Engineer: The target is a 5-hydroxyisourate hydrolase from Mycosphaerellales, and the binder is a 67-residue minibinder.

Target sequence: MADSPRPFITCHVLDTVAGKPGPGIAVHLRLLSPLPYPTNSSSEPYLWTAKTNSDGRVTGWEPSPPSSSSSSSPPSSSSAEPTELNAVVAQLKRELNEEEQMLFSLTFETEKYYGKGKTFWPEVELRFAAQRGEAHYHVPLLLGPWSYTTYRGS

Starting design: GLRLKLLDITVTYYKDDDGEYKYLYTIIIVLEDDDGNDIIIVINIVVDAETGEIVDVTVTIFIIKPQ

Predicted starting complex, target first:
Amino acid sequence: MADSPRPFITCHVLDTVAGKPGPGIAVHLRLLSPLPYPTNSSSEPYLWTAKTNSDGRVTGWEPSPPSSSSSSSPPSSSSAEPTELNAVVAQLKRELNEEEQMLFSLTFETEKYYGKGKTFWPEVELRFAAQRGEAHYHVPLLLGPWSYTTYRGS
Amino acid sequence: GLRLKLLDITVTYYKDDDGEYKYLYTIIIVLEDDDGNDIIIVINIVVDAETGEIVDVTVTIFIIKPQ
């Protein structure tokens, strides 16, 4: 039962040469720009992780690491730094003008899926620009051990 | 109707486990139906590089609902 809101970004891995989904692949989603709360260069506060399910899909994200776990303050609604993907995106959409875009990356741990020496790809990183007017982005990875293709999904 | 979203053709030249050279043609066709489903057709064709003969063909179809 999917009673959570759809994440702003979903992705899917299909193993095109084997002809099956790519399950159990670790995926990292990163907001590259703009950052709602700019930090020093040693921090990556807008990173989310997941694993593809048995259908090869990512349908939910976990913040990694949860930066708010070091805070002893009680949560507050409007003054708290959001950590969940959709909350961060909602804040960015309120702040962006029409010419500004959100730049994201997805990184797929493809070597672990295929095994050492069985793929050219130690990982696959996809960078894409998201517009504030769009409700959702789906990013499929059509993965082979020696080539891959992506496109903007529905 | 069906709308074409992507046509991708990749040819890989490789040496198989028996030491024989092959071409792998991977053909990917992505179609969108009226309900927003992606229908992804993947055709893998293995060709003996010396003789030019087709030695294997597989076809896989994925149907990916939106969301």

How does the binder sit?

Analyst: It lays four strands against the target. Strand 1 hydrogen-bonds through Lys5 and Asp8 to the target's Ser154 and Thr149. Strands 2 and 3 cover the target's Thr16, Val17, Leu142 and Tyr151, while strand 4 rests on its His12, Leu14, Gly19 and Lys20. All structures and effects on binding here come from computation, with nothing measured. Each design is compared with the baseline, the best one so far.

Engineer: What happens with T26L and Q67A together?

Analyst: The design ranks about the same. On strand 2, leucine only grazes the target's Thr16, as threonine did. At the binder's tip, alanine trades glutamine's packing on the target's Arg6 for a backbone hydrogen bond to it. Neither substitution is kept.

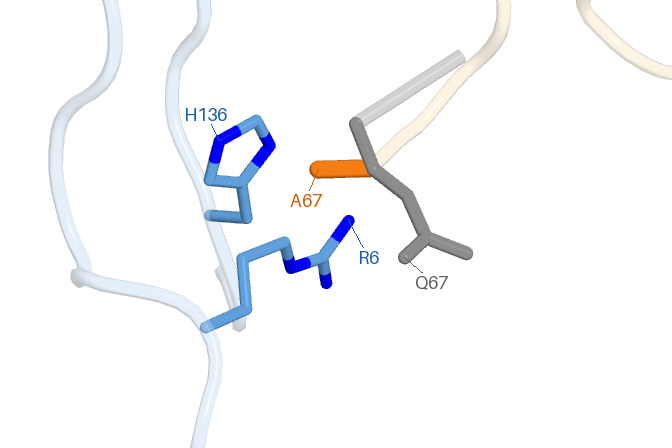
Q67A beside target Arg6 and His136, with the old side chain gray, the new one orange and target residues blue. Each close-up shows one of several predicted models, with close polar atoms joined by dashes; a bond that most other predictions lack is treated as absent in the text.

Engineer: And I40L with F62L?

Analyst: Predicted affinity falls. Leu40, on strand 3, sits more snugly against the target's Leu14 and Leu142 than isoleucine did. On strand 4, however, Phe62 covered the target's Leu14, Gly19 and Lys20, and leucine just brushes Leu14. Losing the ring may be the cost, though the pairing leaves that uncertain.

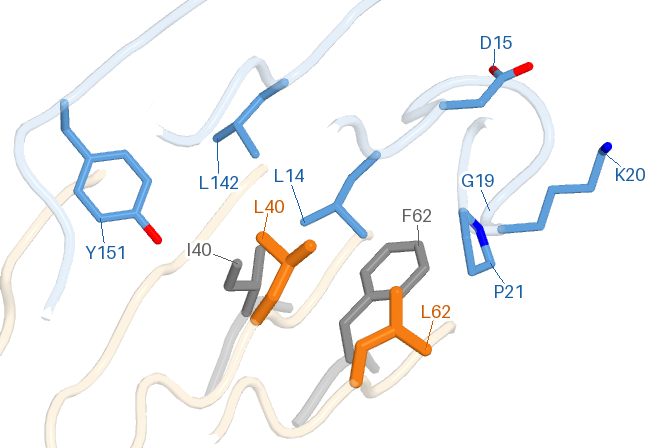
F62L and I40L near target Leu14, Gly19, Lys20 and Leu142.

Engineer: What does L6I do on strand 1?

Analyst: The modelled interface is no better or worse. Leucine lightly touched the target's Leu142, Thr149 and Tyr151. Isoleucine packs on the last two, but rearranging the same hydrophobic bulk seems to matter little.

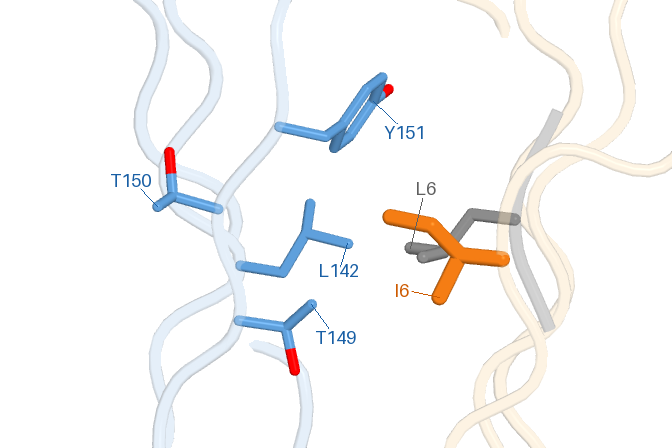
L6I with target Leu142, Thr149 and Tyr151.

Engineer: How does F62G fare?

Analyst: It ranks far worse. Glycine removes the ring that lay across the target's Leu14, Gly19 and Lys20, and the binder can no longer be placed reliably. The ring is probably an anchor, although glycine may also weaken the strand.

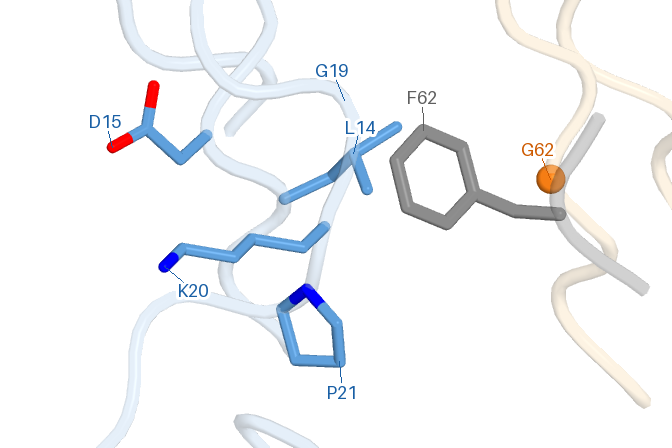
F62G beside target Leu14, Gly19 and Lys20.

Engineer: What about D38E on strand 3?

Analyst: Predicted affinity holds steady. Aspartate hydrogen-bonded to the target's Tyr151. The longer glutamate keeps that bond and also reaches the target's Ser154, but bonds to a potentially mobile chain end may be worth little.

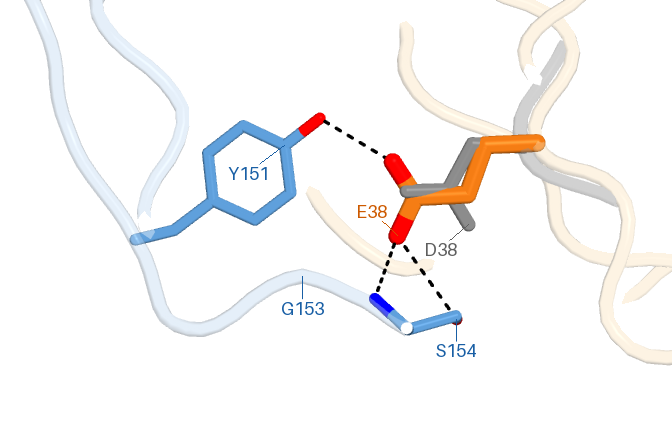
D38E with target Tyr151 and Ser154.

Engineer: Suppose T26R and F62W come together.

Analyst: The ranking is essentially unchanged. Where threonine made only slight contact, Arg26 hydrogen-bonds to the target's Thr16, Ser147 and Thr149. Trp62 covers the same patch as phenylalanine. The added bonds bring no net gain, and the starting design remains the baseline.

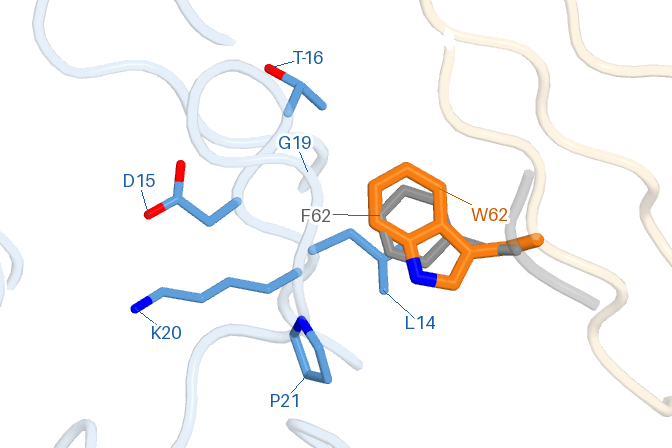
F62W over target Leu14, Gly19 and Lys20.

Engineer: What comes of L6Y?

Analyst: The modelled interface deteriorates. Tyrosine packs on the target's Thr149 but loses leucine's light contacts with Leu142 and Tyr151. Since isoleucine was tolerated, the site may suit a compact aliphatic group better than a large ring.

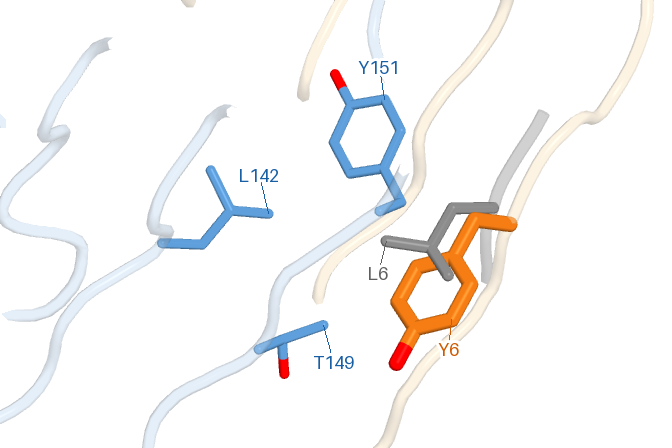
L6Y near target Leu142, Thr149 and Tyr151.

Engineer: And D38M?

Analyst: It is predicted to destabilize the complex. Methionine lies against the target's Tyr151 but gives up aspartate's hydrogen bond. Glutamate kept both the bond and the ranking, so a polar partner for that tyrosine appears useful.

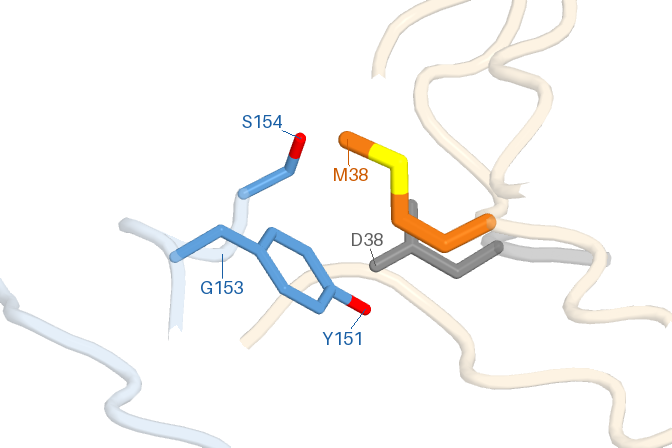
D38M beside target Tyr151 and Ser154.

Engineer: How does D8M on strand 1 compare?

Analyst: It ranks level with the baseline. Aspartate both hydrogen-bonded to and packed on the target's Thr149, whereas methionine only packs. That bond looks dispensable, at least with this flexible replacement.

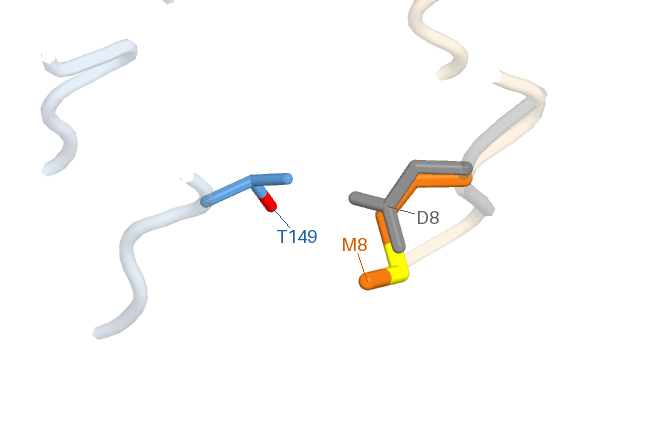
D8M against target Thr149.

Engineer: What about L24M on strand 2?

Analyst: Predicted affinity stays about where it was. Both side chains rest on the target's Val17, and either hydrophobic group seems adequate for that small nonpolar surface.

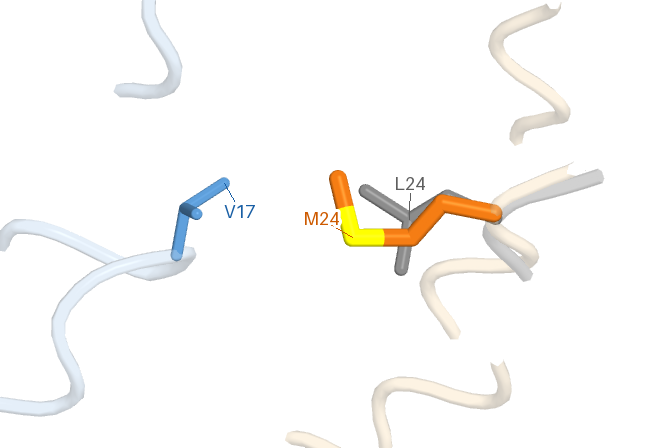
L24M against target Val17.

Engineer: What does K5R do?

Analyst: It leaves the ranking much the same. Arginine retains lysine's charge and its hydrogen bond to the target's Ser154, and adds one to the backbone of Arg152. Again, extra bonding to the target's tail earns nothing evident.

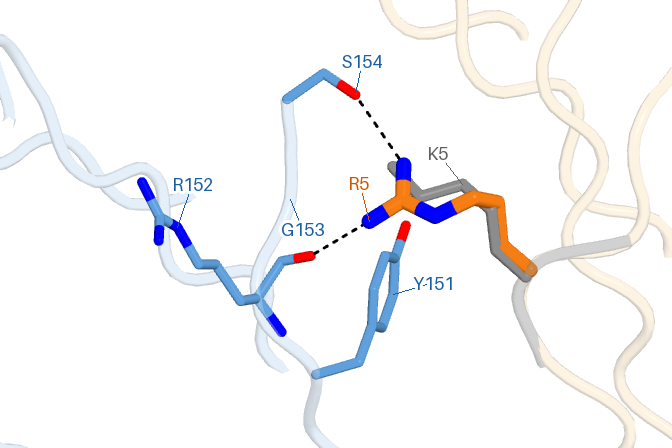
K5R with target Arg152 and Ser154.

Engineer: And F62W by itself?

Analyst: Predicted affinity rises, and this becomes the baseline. Tryptophan meets the same target residues, Leu14, Gly19 and Lys20, but its broader ring plausibly covers them more fully. Elsewhere, the binder's Lys5 and Leu6 settle against the target's Tyr151 and Thr149. In hindsight, T26R seems to have cancelled this benefit despite its hydrogen bonds.

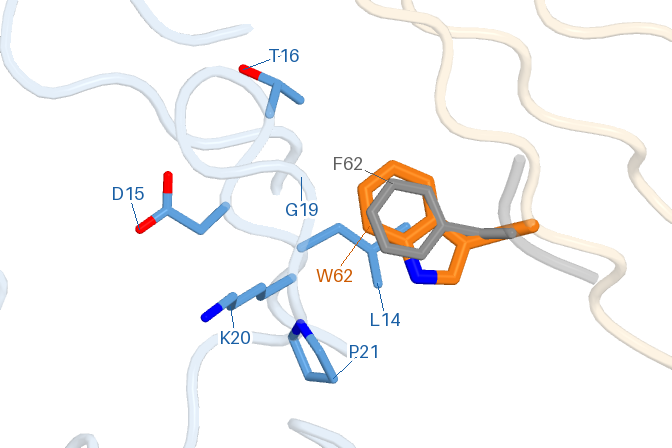
F62W alone, with target Leu14, Gly19 and Lys20.

Engineer: With Trp62 in place, what do V30T and I40E do?

Analyst: The modelled interface deteriorates sharply. Thr30, on strand 2, still packs on the target's Tyr151, as valine did. Glu40 replaces a lightly touching isoleucine and hydrogen-bonds to the target's His12 and Tyr151, while the binder's Asp38 loses its hold on that tyrosine. Burying a charge beside the target's Leu14 could be costly, but both substitutions add polarity and their effects cannot be separated.

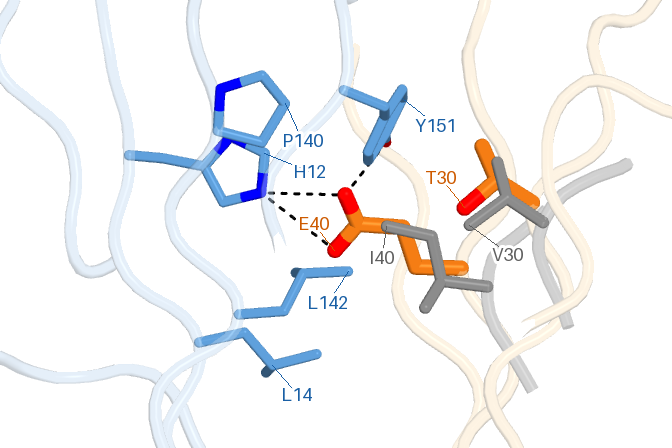
I40E and V30T among target His12, Leu14, Leu142 and Tyr151.

Engineer: What follows from V42H on strand 3?

Analyst: Predicted affinity drops steeply. Valine packed on the target's Thr16, and with histidine no dependable binding arrangement emerges. A larger, polar ring may not fit there, though no contacts are available to confirm it.

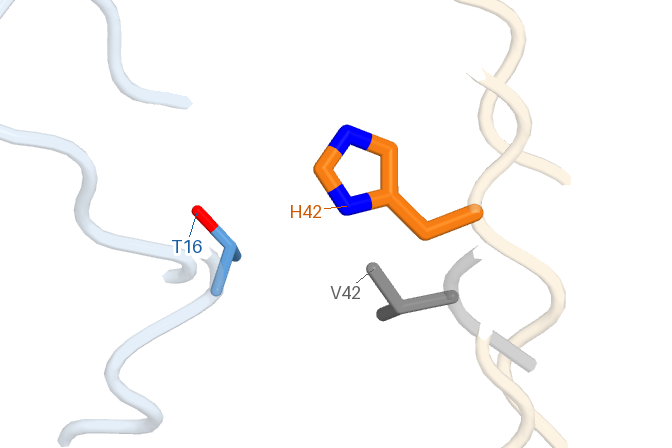
V42H beside target Thr16.

Engineer: How about T26Q?

Analyst: It is predicted to stabilize the complex and is carried forward. Threonine only skimmed the target's Thr16 and Val17, whereas glutamine reaches Thr16 with a hydrogen bond. The binder's Tyr14 also gains packing on the target's Trp146, and its Asp17 forms a salt bridge with Lys118. Given the earlier designs with leucine and arginine, a neutral polar group of moderate length may suit this spot.

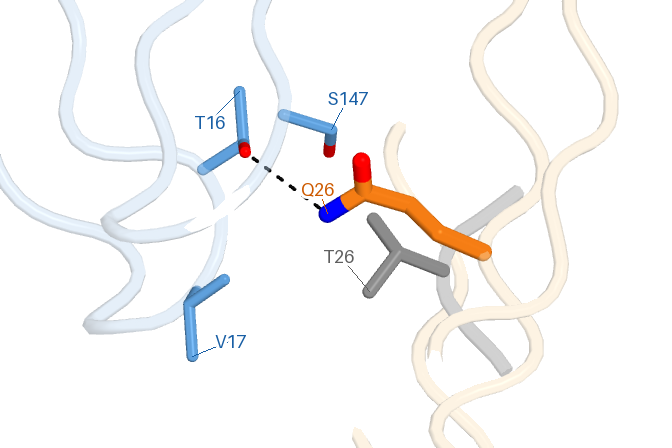
T26Q with target Thr16, Val17 and Ser147.

Engineer: What does W62I do to that baseline?

Analyst: Predicted affinity decreases. Isoleucine keeps the contact with the target's Leu14 but leaves Gly19 and Lys20 uncovered. As with leucine, hydrophobicity alone seems insufficient. A flat ring can lie close over a glycine, which has no side chain in the way.

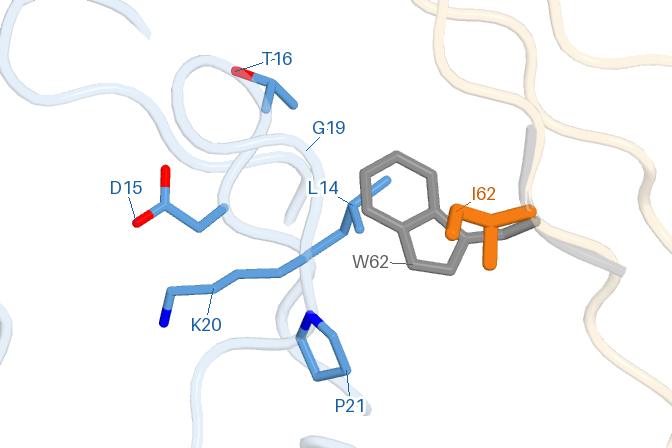
W62I near target Leu14, Gly19 and Lys20.

Engineer: And L6V with T12A, both on strand 1?

Analyst: The modelled interface improves, so both join the baseline. Val6 packs on the target's Tyr151, whereas leucine lay on Thr149. Ala12 sits against the target's Trp146, which threonine hardly reached, and the binder's Thr10 now meets Ser147. Smaller side chains may let the strand lie closer, but neither substitution can take the credit alone.

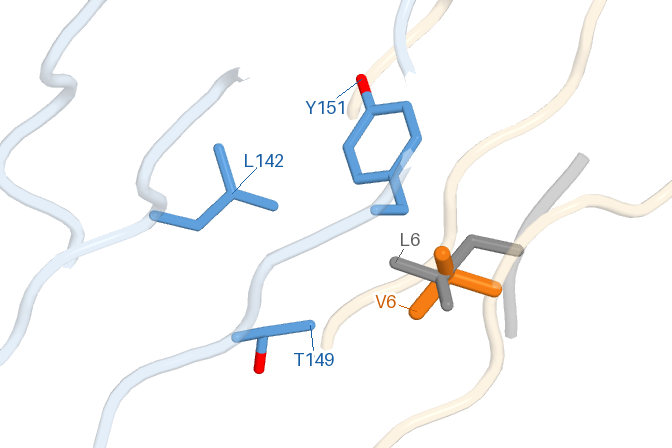
L6V with target Leu142, Thr149 and Tyr151.

Engineer: What happens with D8L?

Analyst: The design ranks worse. Leucine retains aspartate's packing on the target's Thr149 without the hydrogen bond, and the binder's Thr10 loses contact with Ser147. Methionine dropped the same bond harmlessly in an earlier baseline, so leucine's branched shape or the changed surroundings may be responsible.

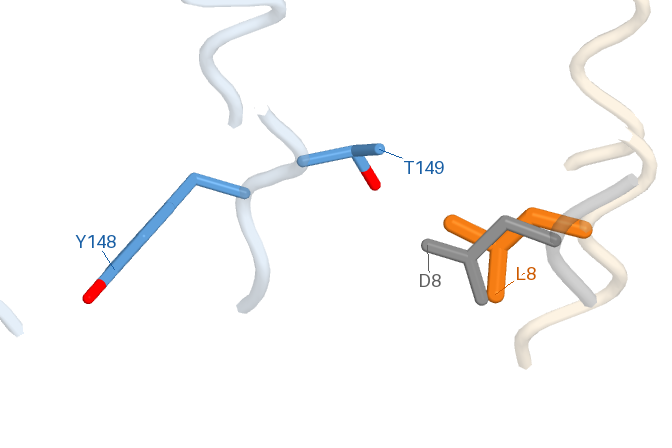
D8L beside target Tyr148 and Thr149.

Engineer: Which design is best overall?

Analyst: The one carrying L6V, T12A, T26Q and F62W. It ranks far better than the start, and its interface is predicted with confidence.

Final design: GLRLKVLDITVAYYKDDDGEYKYLYQIIIVLEDDDGNDIIIVINIVVDAETGEIVDVTVTIWIIKPQ

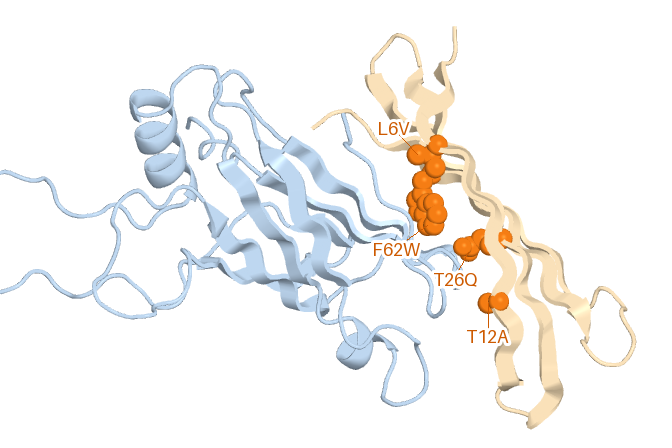
The final complex, with the target pale blue, the binder pale orange and the substituted side chains as orange spheres.

Engineer: What does this target want from a binder?

Analyst: The predictions most clearly favor a broad aromatic at binder position 62, preferably tryptophan, over the target's Leu14, Gly19 and Lys20. Around the target's Thr16, they favor glutamine at 26 and a compact valine at 42. Near its Tyr151 and Leu142, they favor an acidic hydrogen-bond partner at 38 and the retained hydrophobic residues at 28, 30 and 40. Along strand 1, they support valine at 6 and alanine at 12 as a pair, facing the target's Tyr151 and Trp146, with aspartate at 8 bonding to Thr149.

They argue against glycine or an aliphatic residue at 62, tyrosine at 6, leucine at 8, methionine at 38, histidine at 42, and making 30 and 40 polar together. Extra hydrogen bonds, particularly to the target's tail, do not by themselves raise predicted affinity.